# Fitting a nanobody to a Roadblock/LAMTOR2 domain

How can a binder cover a surface that mixes positive charges, nonpolar side chains and exposed backbone? Burying nonpolar surface is favorable, but polar groups stripped of water need new partners. This site on a Roadblock/LAMTOR2 domain-containing protein from Nitrososphaerota poses that problem for a 122-residue nanobody.

Target sequence: MVKTPADKWKDTVIKYRKQCQSILKISNSVRYAGVVNAYGRTLTGMVKPNLKPLLKSEQVKNEFFIISTLMSLRKETVSTVGKLEHVILQHQKVTIVILQKNNVTFYVSIDRKEKGLEKIIASIKKVI

Starting binder: DVQLVESGGGLVQPGGSLRLSCAASGRIPSIAAMGWFRQAPGKEREFIGAIDWFLGTTYYALSEKGRFTISRDNSKNTLYLQMNSLRPEDTAVYYCAASDWFAFYEDWYDYWGQGTLVTVSS

Predicted starting complex, target first:
């Protein structure tokens, strides 16, 4: 049975949505998780229930263009420095973890007070 | 773009029930979530609950337990809010909203209806 393009898109969104749910469950300090394609376009995302985001959605989405460009540039240097494993943007209130898998980018916001960041990153890598 | 139209608001007695509808049209496949908000006069808009449009999972604000039920009819692209045991403090304009993120705060919803007024007389 051949799936239509719409059926394939639905399956893809469901897959990424479940990965976002899994990421949110790794720790109470995970604030939200999103999936962005190679062009900076949001595929899906999930904000932790009952948690007020510090940034508005358009502020987060405005960064996605820049992040997708960064990921593209990092692919050009893989033969020299190896694959990019993850990016950490540490702010006074939040830590943003950015990871790429299968040509999509995961954008994960984590409470800055989190003390087990390396374990959380390892857990994210297991569910993506 | 997505267009949202609420209906079903009106005057109801305390203890009564009301079902709100939100008809969605346009680019529905791009929506990750649809949700209900309300705004009482002079107050901030507050989240009631949302449904994950693909998975069908519902989430409710902690303050809205047991009286309100969110459901959908995908064949009609329609979201519902069943409100039971209504109280005078439920008097508000009720808004339907949609987002390409599954979120729980109004700042993360991109598409909004015009609202439907629910009045619970006391």
């Amino acid at each position: 049975m051949v799936k239509t393009p719409a059926d394939k898109w639905k399956d893809t969104v469901i897959k990424y949505r479940k990965q976002c749910q899994s990421i949110l469950k790794i720790s109470n300090s995970v604030r939200y998780a999103g999936v962005v394609n190679a062009y900076g376009r949001t595929l899906t995302g999930m904000v932790k229930p009952n948690l007020k985001p510090l940034l508005k959605s358009e502020q987060v989405k405005n960064e996605f263009f820049i992040i997708s460009t960064l990921m593209s540039l990092r692919k050009e240097t893989v033969s020299t420095v190896g694959k990019l494993e993850h990016v950490i943007l540490q702010h006074q209130k939040v830590t943003i973890v950015i990871l790429q898998k299968n040509n999509v980018t995961f954008y994960v916001s984590i409470d800055r007070k989190e003390k087990g960041l390396e374990k959380i990153i390892a857990s994210i890598k297991k569910v993506i | 773009d997505v267009q949202l139209v609420e209906s079903g608001g009106g005057l109801v007695q305390p203890g009564g029930s009301l079902r709100l509808s939100c008809a969605a049209s346009g680019r529905i496949p791009s929506i990750a979530a649809m949700g209900w908000f309300r705004q009482a006069p002079g107050k901030e808009r507050e989240f009631i609950g949302a449904i994950d449009w693909f998975l069908g999972t519902t989430y409710y604000a902690l303050s809205e337990k047991g009286r309100f039920t969110i459901s959908r009819d995908n064949s009609k692209n329609t979201l519902y809010l069943q409100m039971n045991s209504l109280r005078p403090e439920d008097t508000a304009v009720y808004y339907c909203a949609a987002s390409d993120w599954f979120a729980f705060y109004e700042d993360w919803y991109d598409y909004w209806g015009q609202g439907t007024l629910v009045t619970v007389s006391s």

All structures and binding effects here are computed, not measured. Numbering runs sequentially along each chain, without an antibody scheme. Mutations always belong to the binder, and each variant is made from, and compared with, the best design so far.

## 1. D100→E, W101→V and Y105→H

Q: Good or bad for binding: D100→E, W101→V and Y105→H together?

A: Bad, by prediction. In the starting CDR3 loop, D100 forms a salt bridge with target K61, W101 lies against the target's strands, and Y105 hydrogen-bonds to target backbone. The variant cannot be placed reliably, and this comparison cannot divide the blame.

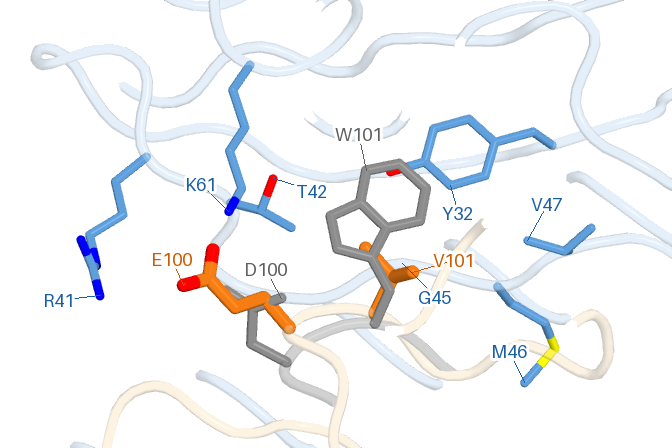
W101→V and D100→E near target Y32, M46 and K61, with old side chains gray, new ones orange and target residues blue. Throughout, dashed lines are the polar contacts of just the one model drawn; the text counts only contacts that most of the models share.

## 2. W101→V

Q: Would W101→V alone be a step backward?

A: Yes, predicted binding worsens. The tryptophan covers target Y32, A33, G34, T42, G45, M46 and F64. Valine's placement is uncertain, but it is probably too small to span this patch.

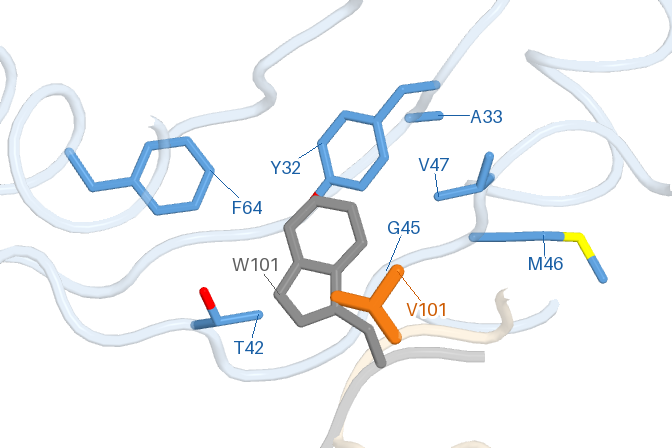
W101→V among target Y32, T42, G45, M46 and F64.

## 3. D52→F

Q: Does D52→F weaken or strengthen the association?

A: It weakens the modelled association. Binder D52, in CDR2, forms a salt bridge with target R17. No dependable pose emerges, but phenylalanine cannot supply that negative charge, a likely reason for the loss.

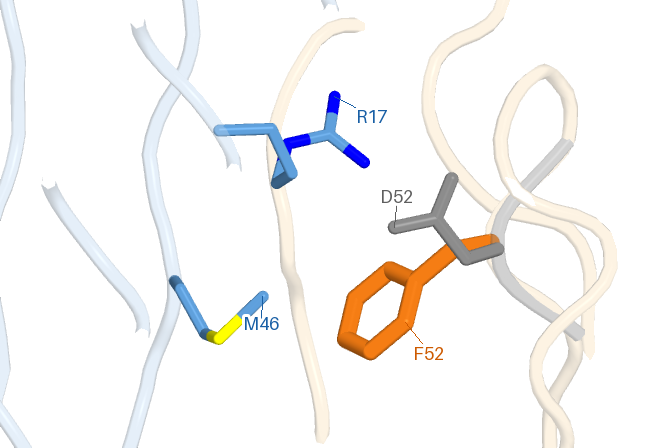
D52→F laid onto the earlier design's pose, beside target R17 and M46.

## 4. A32→Y

Q: Could you tell me whether A32→Y improves affinity?

A: No, predicted affinity drops. Binder A32, in CDR1, only grazes target R17. Tyrosine may be too bulky here, though the variant's structure is too uncertain to show it.

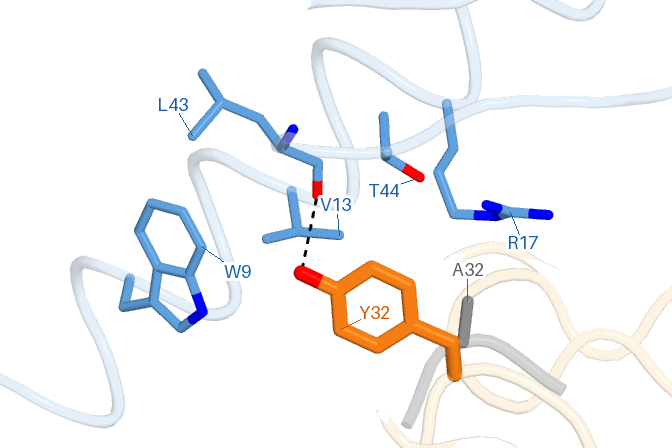
A32→Y near target V13, R17, L43 and T44.

## 5. F104→Q

Q: Is F104→Q a gain, a loss or neutral for binding?

A: Neutral, as computed. This CDR3 phenylalanine rests on target V47, K48 and P49. Glutamine keeps the P49 contact and hydrogen-bonds to the backbone of target N50. Elsewhere, binder F54 gains target R17 while binder L55 loses target I14. The exchanges seem to cancel, and the starting design stays.

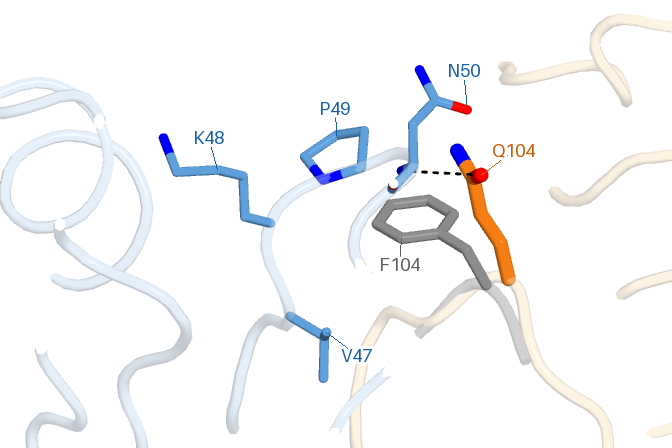
F104→Q beside target V47, K48, P49 and N50.

## 6. R27→K, D100→S and F102→R

Q: Would R27→K, D100→S and F102→R together help or hurt the interaction?

A: Hurt, the prediction says. Beforehand, binder R27 in CDR1 sits near the like-charged target R41, binder D100 pairs with target K61, and binder F102 touches target M46. Added net positive charge may suit this basic surface poorly, but there is no trustworthy pose, and no mutation is isolated.

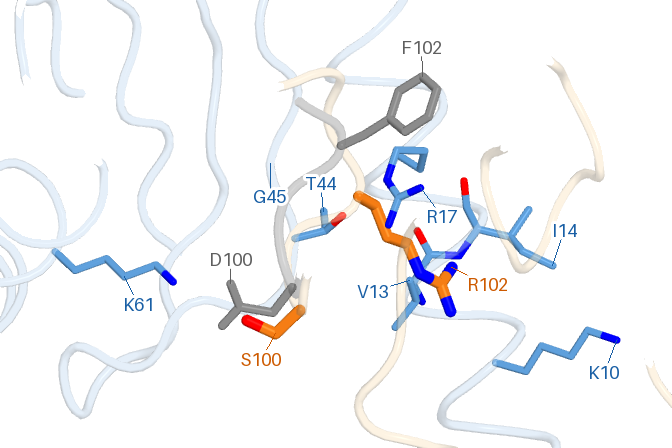
F102→R and D100→S laid onto the earlier design's pose, near target R17, G45 and K61.

## 7. Y105→K

Q: Good or bad for binding: Y105→K?

A: Bad, in the model. The tyrosine lies along the target loop from N50 to P53, hydrogen-bonding to the backbone of L51 and K52. Lysine's contacts are unresolved, but its charge may be unwelcome beside target K52.

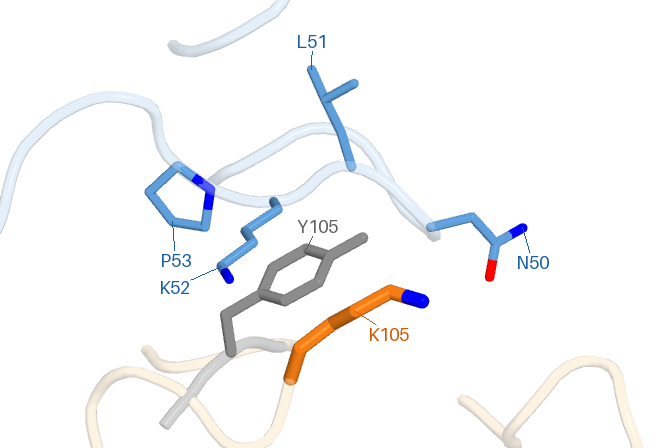
Y105→K beside target N50, L51, K52 and P53.

## 8. A32→N

Q: Would A32→N be a step backward?

A: No, a large predicted step forward. Where alanine hardly reaches target R17, asparagine hydrogen-bonds to target R17, T44 and the backbone of L43. A compact amide apparently fits these polar groups well. Elsewhere, binder Y59, D100 and D107 gain contacts with target N50, T42 and S57, respectively. A32→N is carried forward.

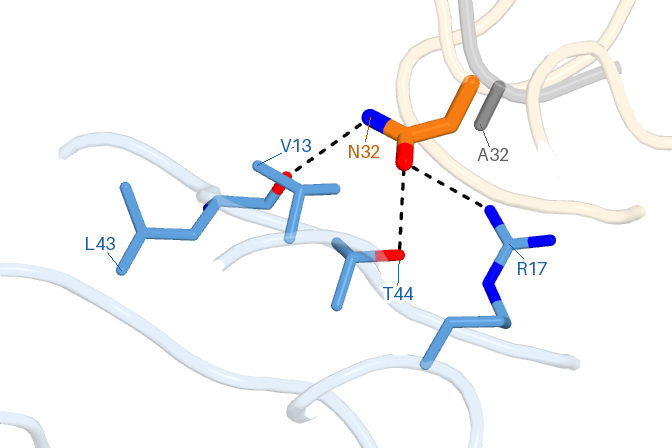
A32→N among target V13, R17, L43 and T44.

## 9. D110→W

Q: Does D110→W weaken or strengthen the association?

A: It weakens the computed association. Binder D110, in CDR3, hydrogen-bonds to target S57 and forms a salt bridge with target K61, whereas tryptophan merely leans on both. Binder D100 also loses its bridge to K61, and binder Y59 leaves target P49 and N50. Packing seems a poor substitute for charge pairing here.

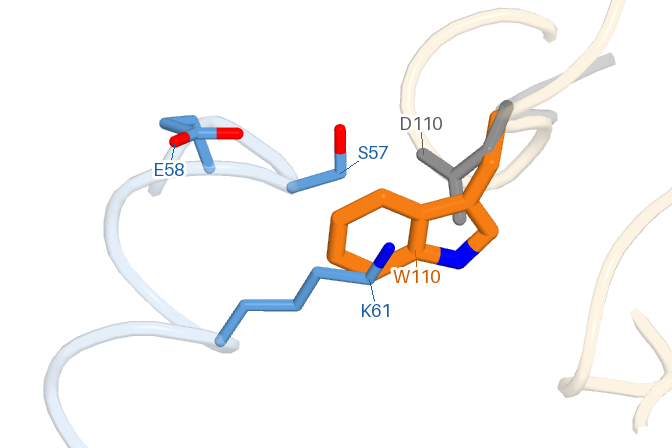
D110→W near target S57, E58 and K61.

## 10. F102→V

Q: Could you tell me whether F102→V improves affinity?

A: Yes, predicted affinity improves greatly. Valine keeps this CDR3 position's backbone hydrogen bonds to target G45 and V47 and its contact with M46, and adds packing against target R17. Binder Y59 now reaches target M46, although it and binder D110 each give up hydrogen bonding. Small, branched valine favors extended backbone, which may suit pairing with a strand. F102→V is carried forward.

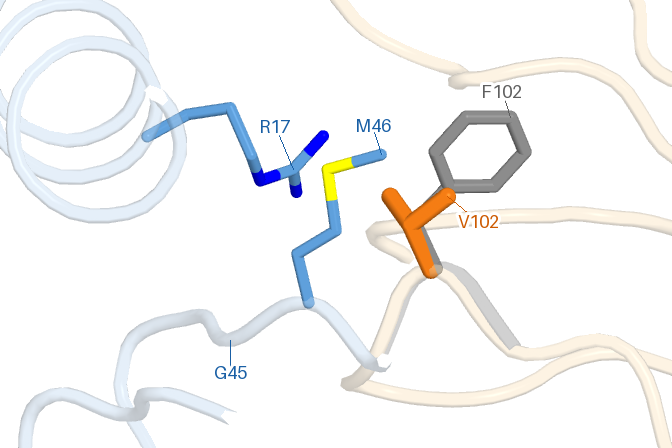
F102→V beside target R17, G45 and M46.

## 11. N32→K

Q: Is N32→K a gain, a loss or neutral for binding?

A: A predicted loss. Lysine keeps the hydrogen bond to the backbone of target L43 and touches target V13, but forfeits asparagine's bonds to target R17 and T44. Its length and its positive charge near R17 may both count against it.

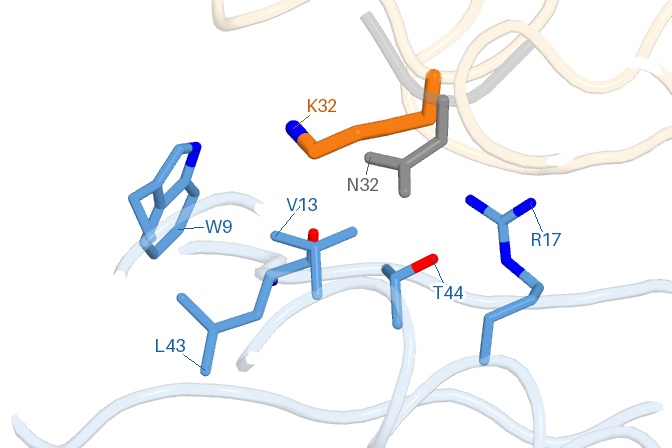
N32→K among target V13, R17, L43 and T44.

## 12. S30→I, F54→Y and Y105→S

Q: Would S30→I, F54→Y and Y105→S together help or hurt the interaction?

A: Help, as modelled. In CDR2, tyrosine retains phenylalanine's packing on target K10, V13 and I14 and adds a hydrogen bond to target W9. Binder position 105 goes from touching target L51, K52 and P53 to touching only K52. Position 30, in CDR1, has no lasting contact before or after. The new hydrogen bond may contribute, but none of these mutations is tested alone. All three are carried forward.

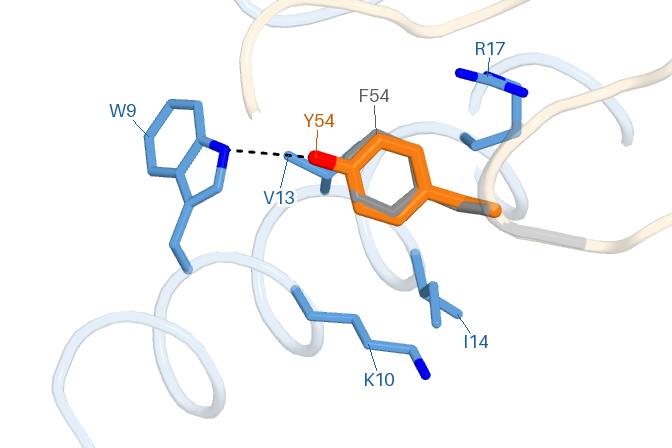
F54→Y beside target W9, K10, V13 and I14.

## 13. Y54→R, Y59→I and W108→Y

Q: Good or bad for binding: Y54→R, Y59→I and W108→Y together?

A: Very bad, by prediction. Beforehand, binder Y54 sits on a target helix, binder Y59 on target M46 and P49, and binder W108 on a broad patch including target V47, P53 and V60. Lost aromatic packing is a plausible cause, but the variant has no reliable placement and the effects cannot be separated.

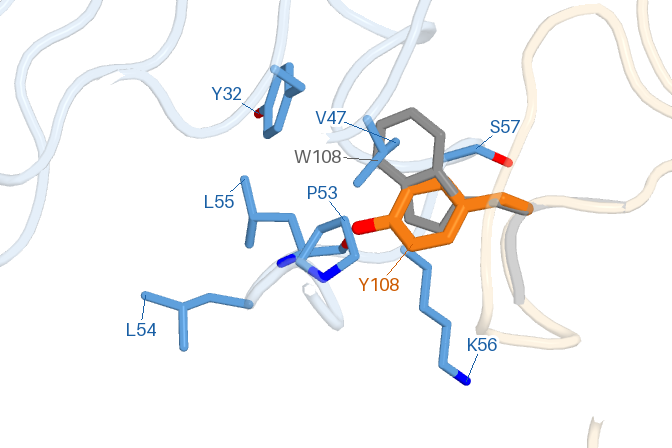
W108→Y laid onto the earlier design's pose, near target Y32, V47, P53 and L55.

## 14. D52→N

Q: Would D52→N be a step backward?

A: Yes, predicted binding worsens sharply. Asparagine has nearly aspartate's shape but cannot form its salt bridge with target R17. Although the new contacts are uncertain, so small a change suggests that the charge itself matters.

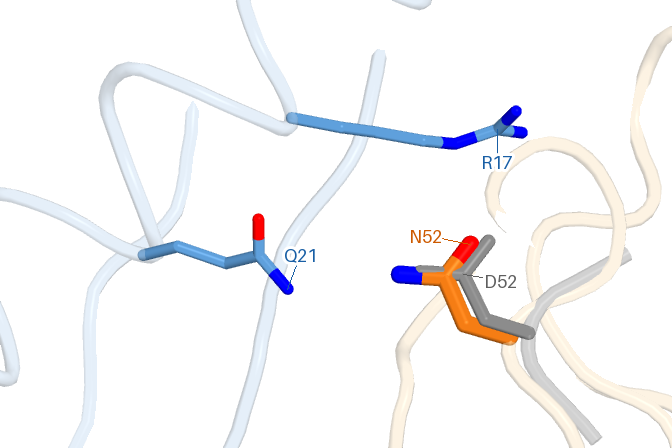
D52→N near target R17 and Q21.

## 15. V102→Y

Q: Does V102→Y weaken or strengthen the association?

A: It greatly weakens the modelled association. The backbone bonds to target G45 and V47 survive, but packing on target R17 disappears. Binder Y59 also loses target M46, and binder W108 loses target L55 and K56. As with phenylalanine, a large ring seems to fit less well than valine.

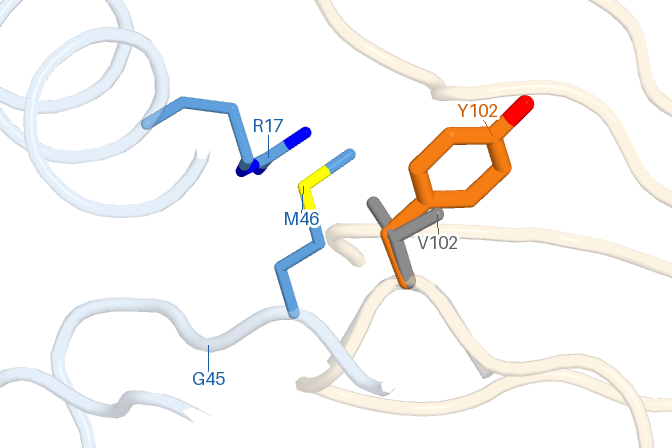
V102→Y beside target R17, G45 and M46.

## 16. W108→L

Q: Could you tell me whether W108→L improves affinity?

A: No, predicted affinity drops steeply. This CDR3 tryptophan touches target Y32, V47, P53, K56, S57 and V60 and hydrogen-bonds to the backbone of target L55. Leucine retains only P53 and S57, and binder D107 loses its hydrogen bond to S57. Both the ring's breadth and its NH donor probably matter.

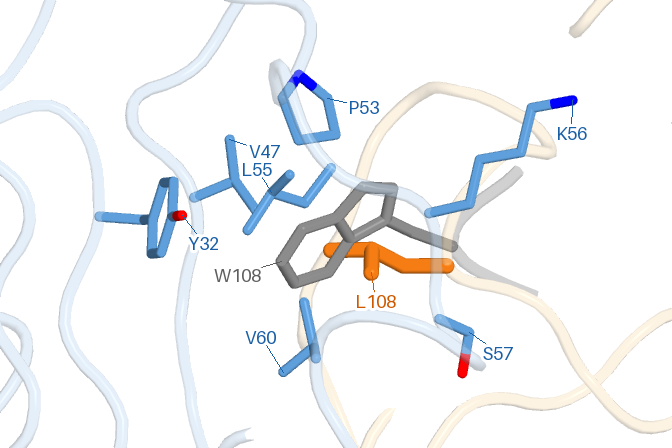
W108→L among target Y32, V47, P53, L55, S57 and V60.

## 17. D52→K

Q: Is D52→K a gain, a loss or neutral for binding?

A: A large predicted loss. Lysine replaces the negative partner of target R17 with a like charge. The pose is unsettled, but this result, like those for phenylalanine and asparagine, points to a need for the salt bridge.

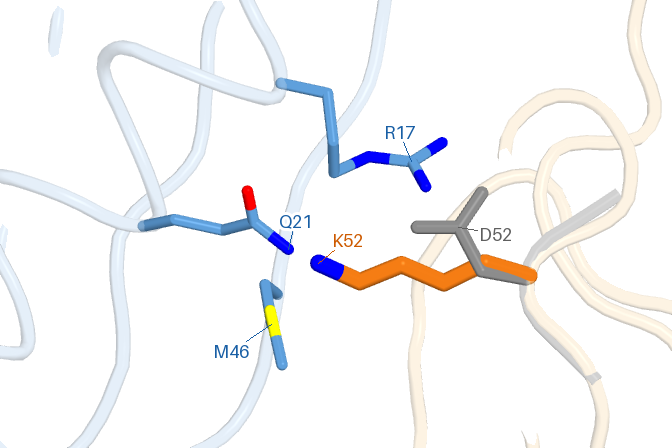
D52→K laid onto the earlier design's pose, near target R17, Q21 and M46.

## What this target wants from a binder

The best design overall is variant 12, carrying S30→I, A32→N, F54→Y, F102→V and Y105→S. It is predicted to bind far better than the start, with a confidently modelled interface.

Final binder: DVQLVESGGGLVQPGGSLRLSCAASGRIPIINAMGWFRQAPGKEREFIGAIDWYLGTTYYALSEKGRFTISRDNSKNTLYLQMNSLRPEDTAVYYCAASDWVAFSEDWYDYWGQGTLVTVSS

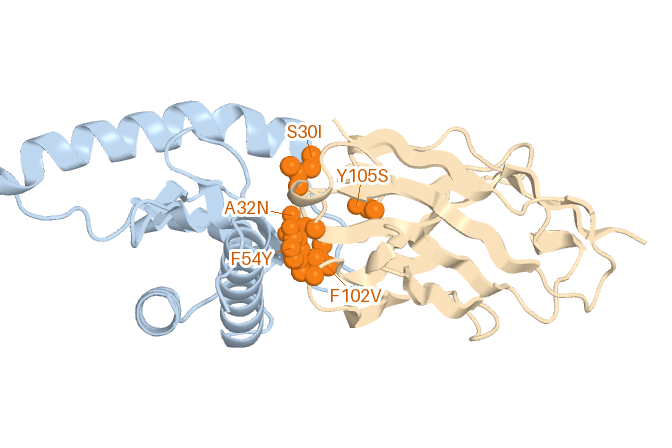
The final complex, with the target pale blue, the binder pale orange and side chains that differ from the start as orange spheres.

The predictions favor a CDR3 with tryptophans at 101 and 108 to cover broad patches, and a compact valine at 102, where the backbone pairs with a target strand. Around target R17, they favor a negative aspartate at binder position 52 and a small, hydrogen-bonding asparagine at 32. Binder D110 suits target K61, as may D100, which is never changed alone.

Tyrosine at binder position 54 and serine at 105 are supported only as part of a combined change, while position 104 accepts phenylalanine or glutamine.

The predictions disfavor shrinking either tryptophan, removing the negative charge at binder position 52 or 110, placing large rings at 32 or 102, and introducing lysine at 32, 52 or 105, all near positive target residues.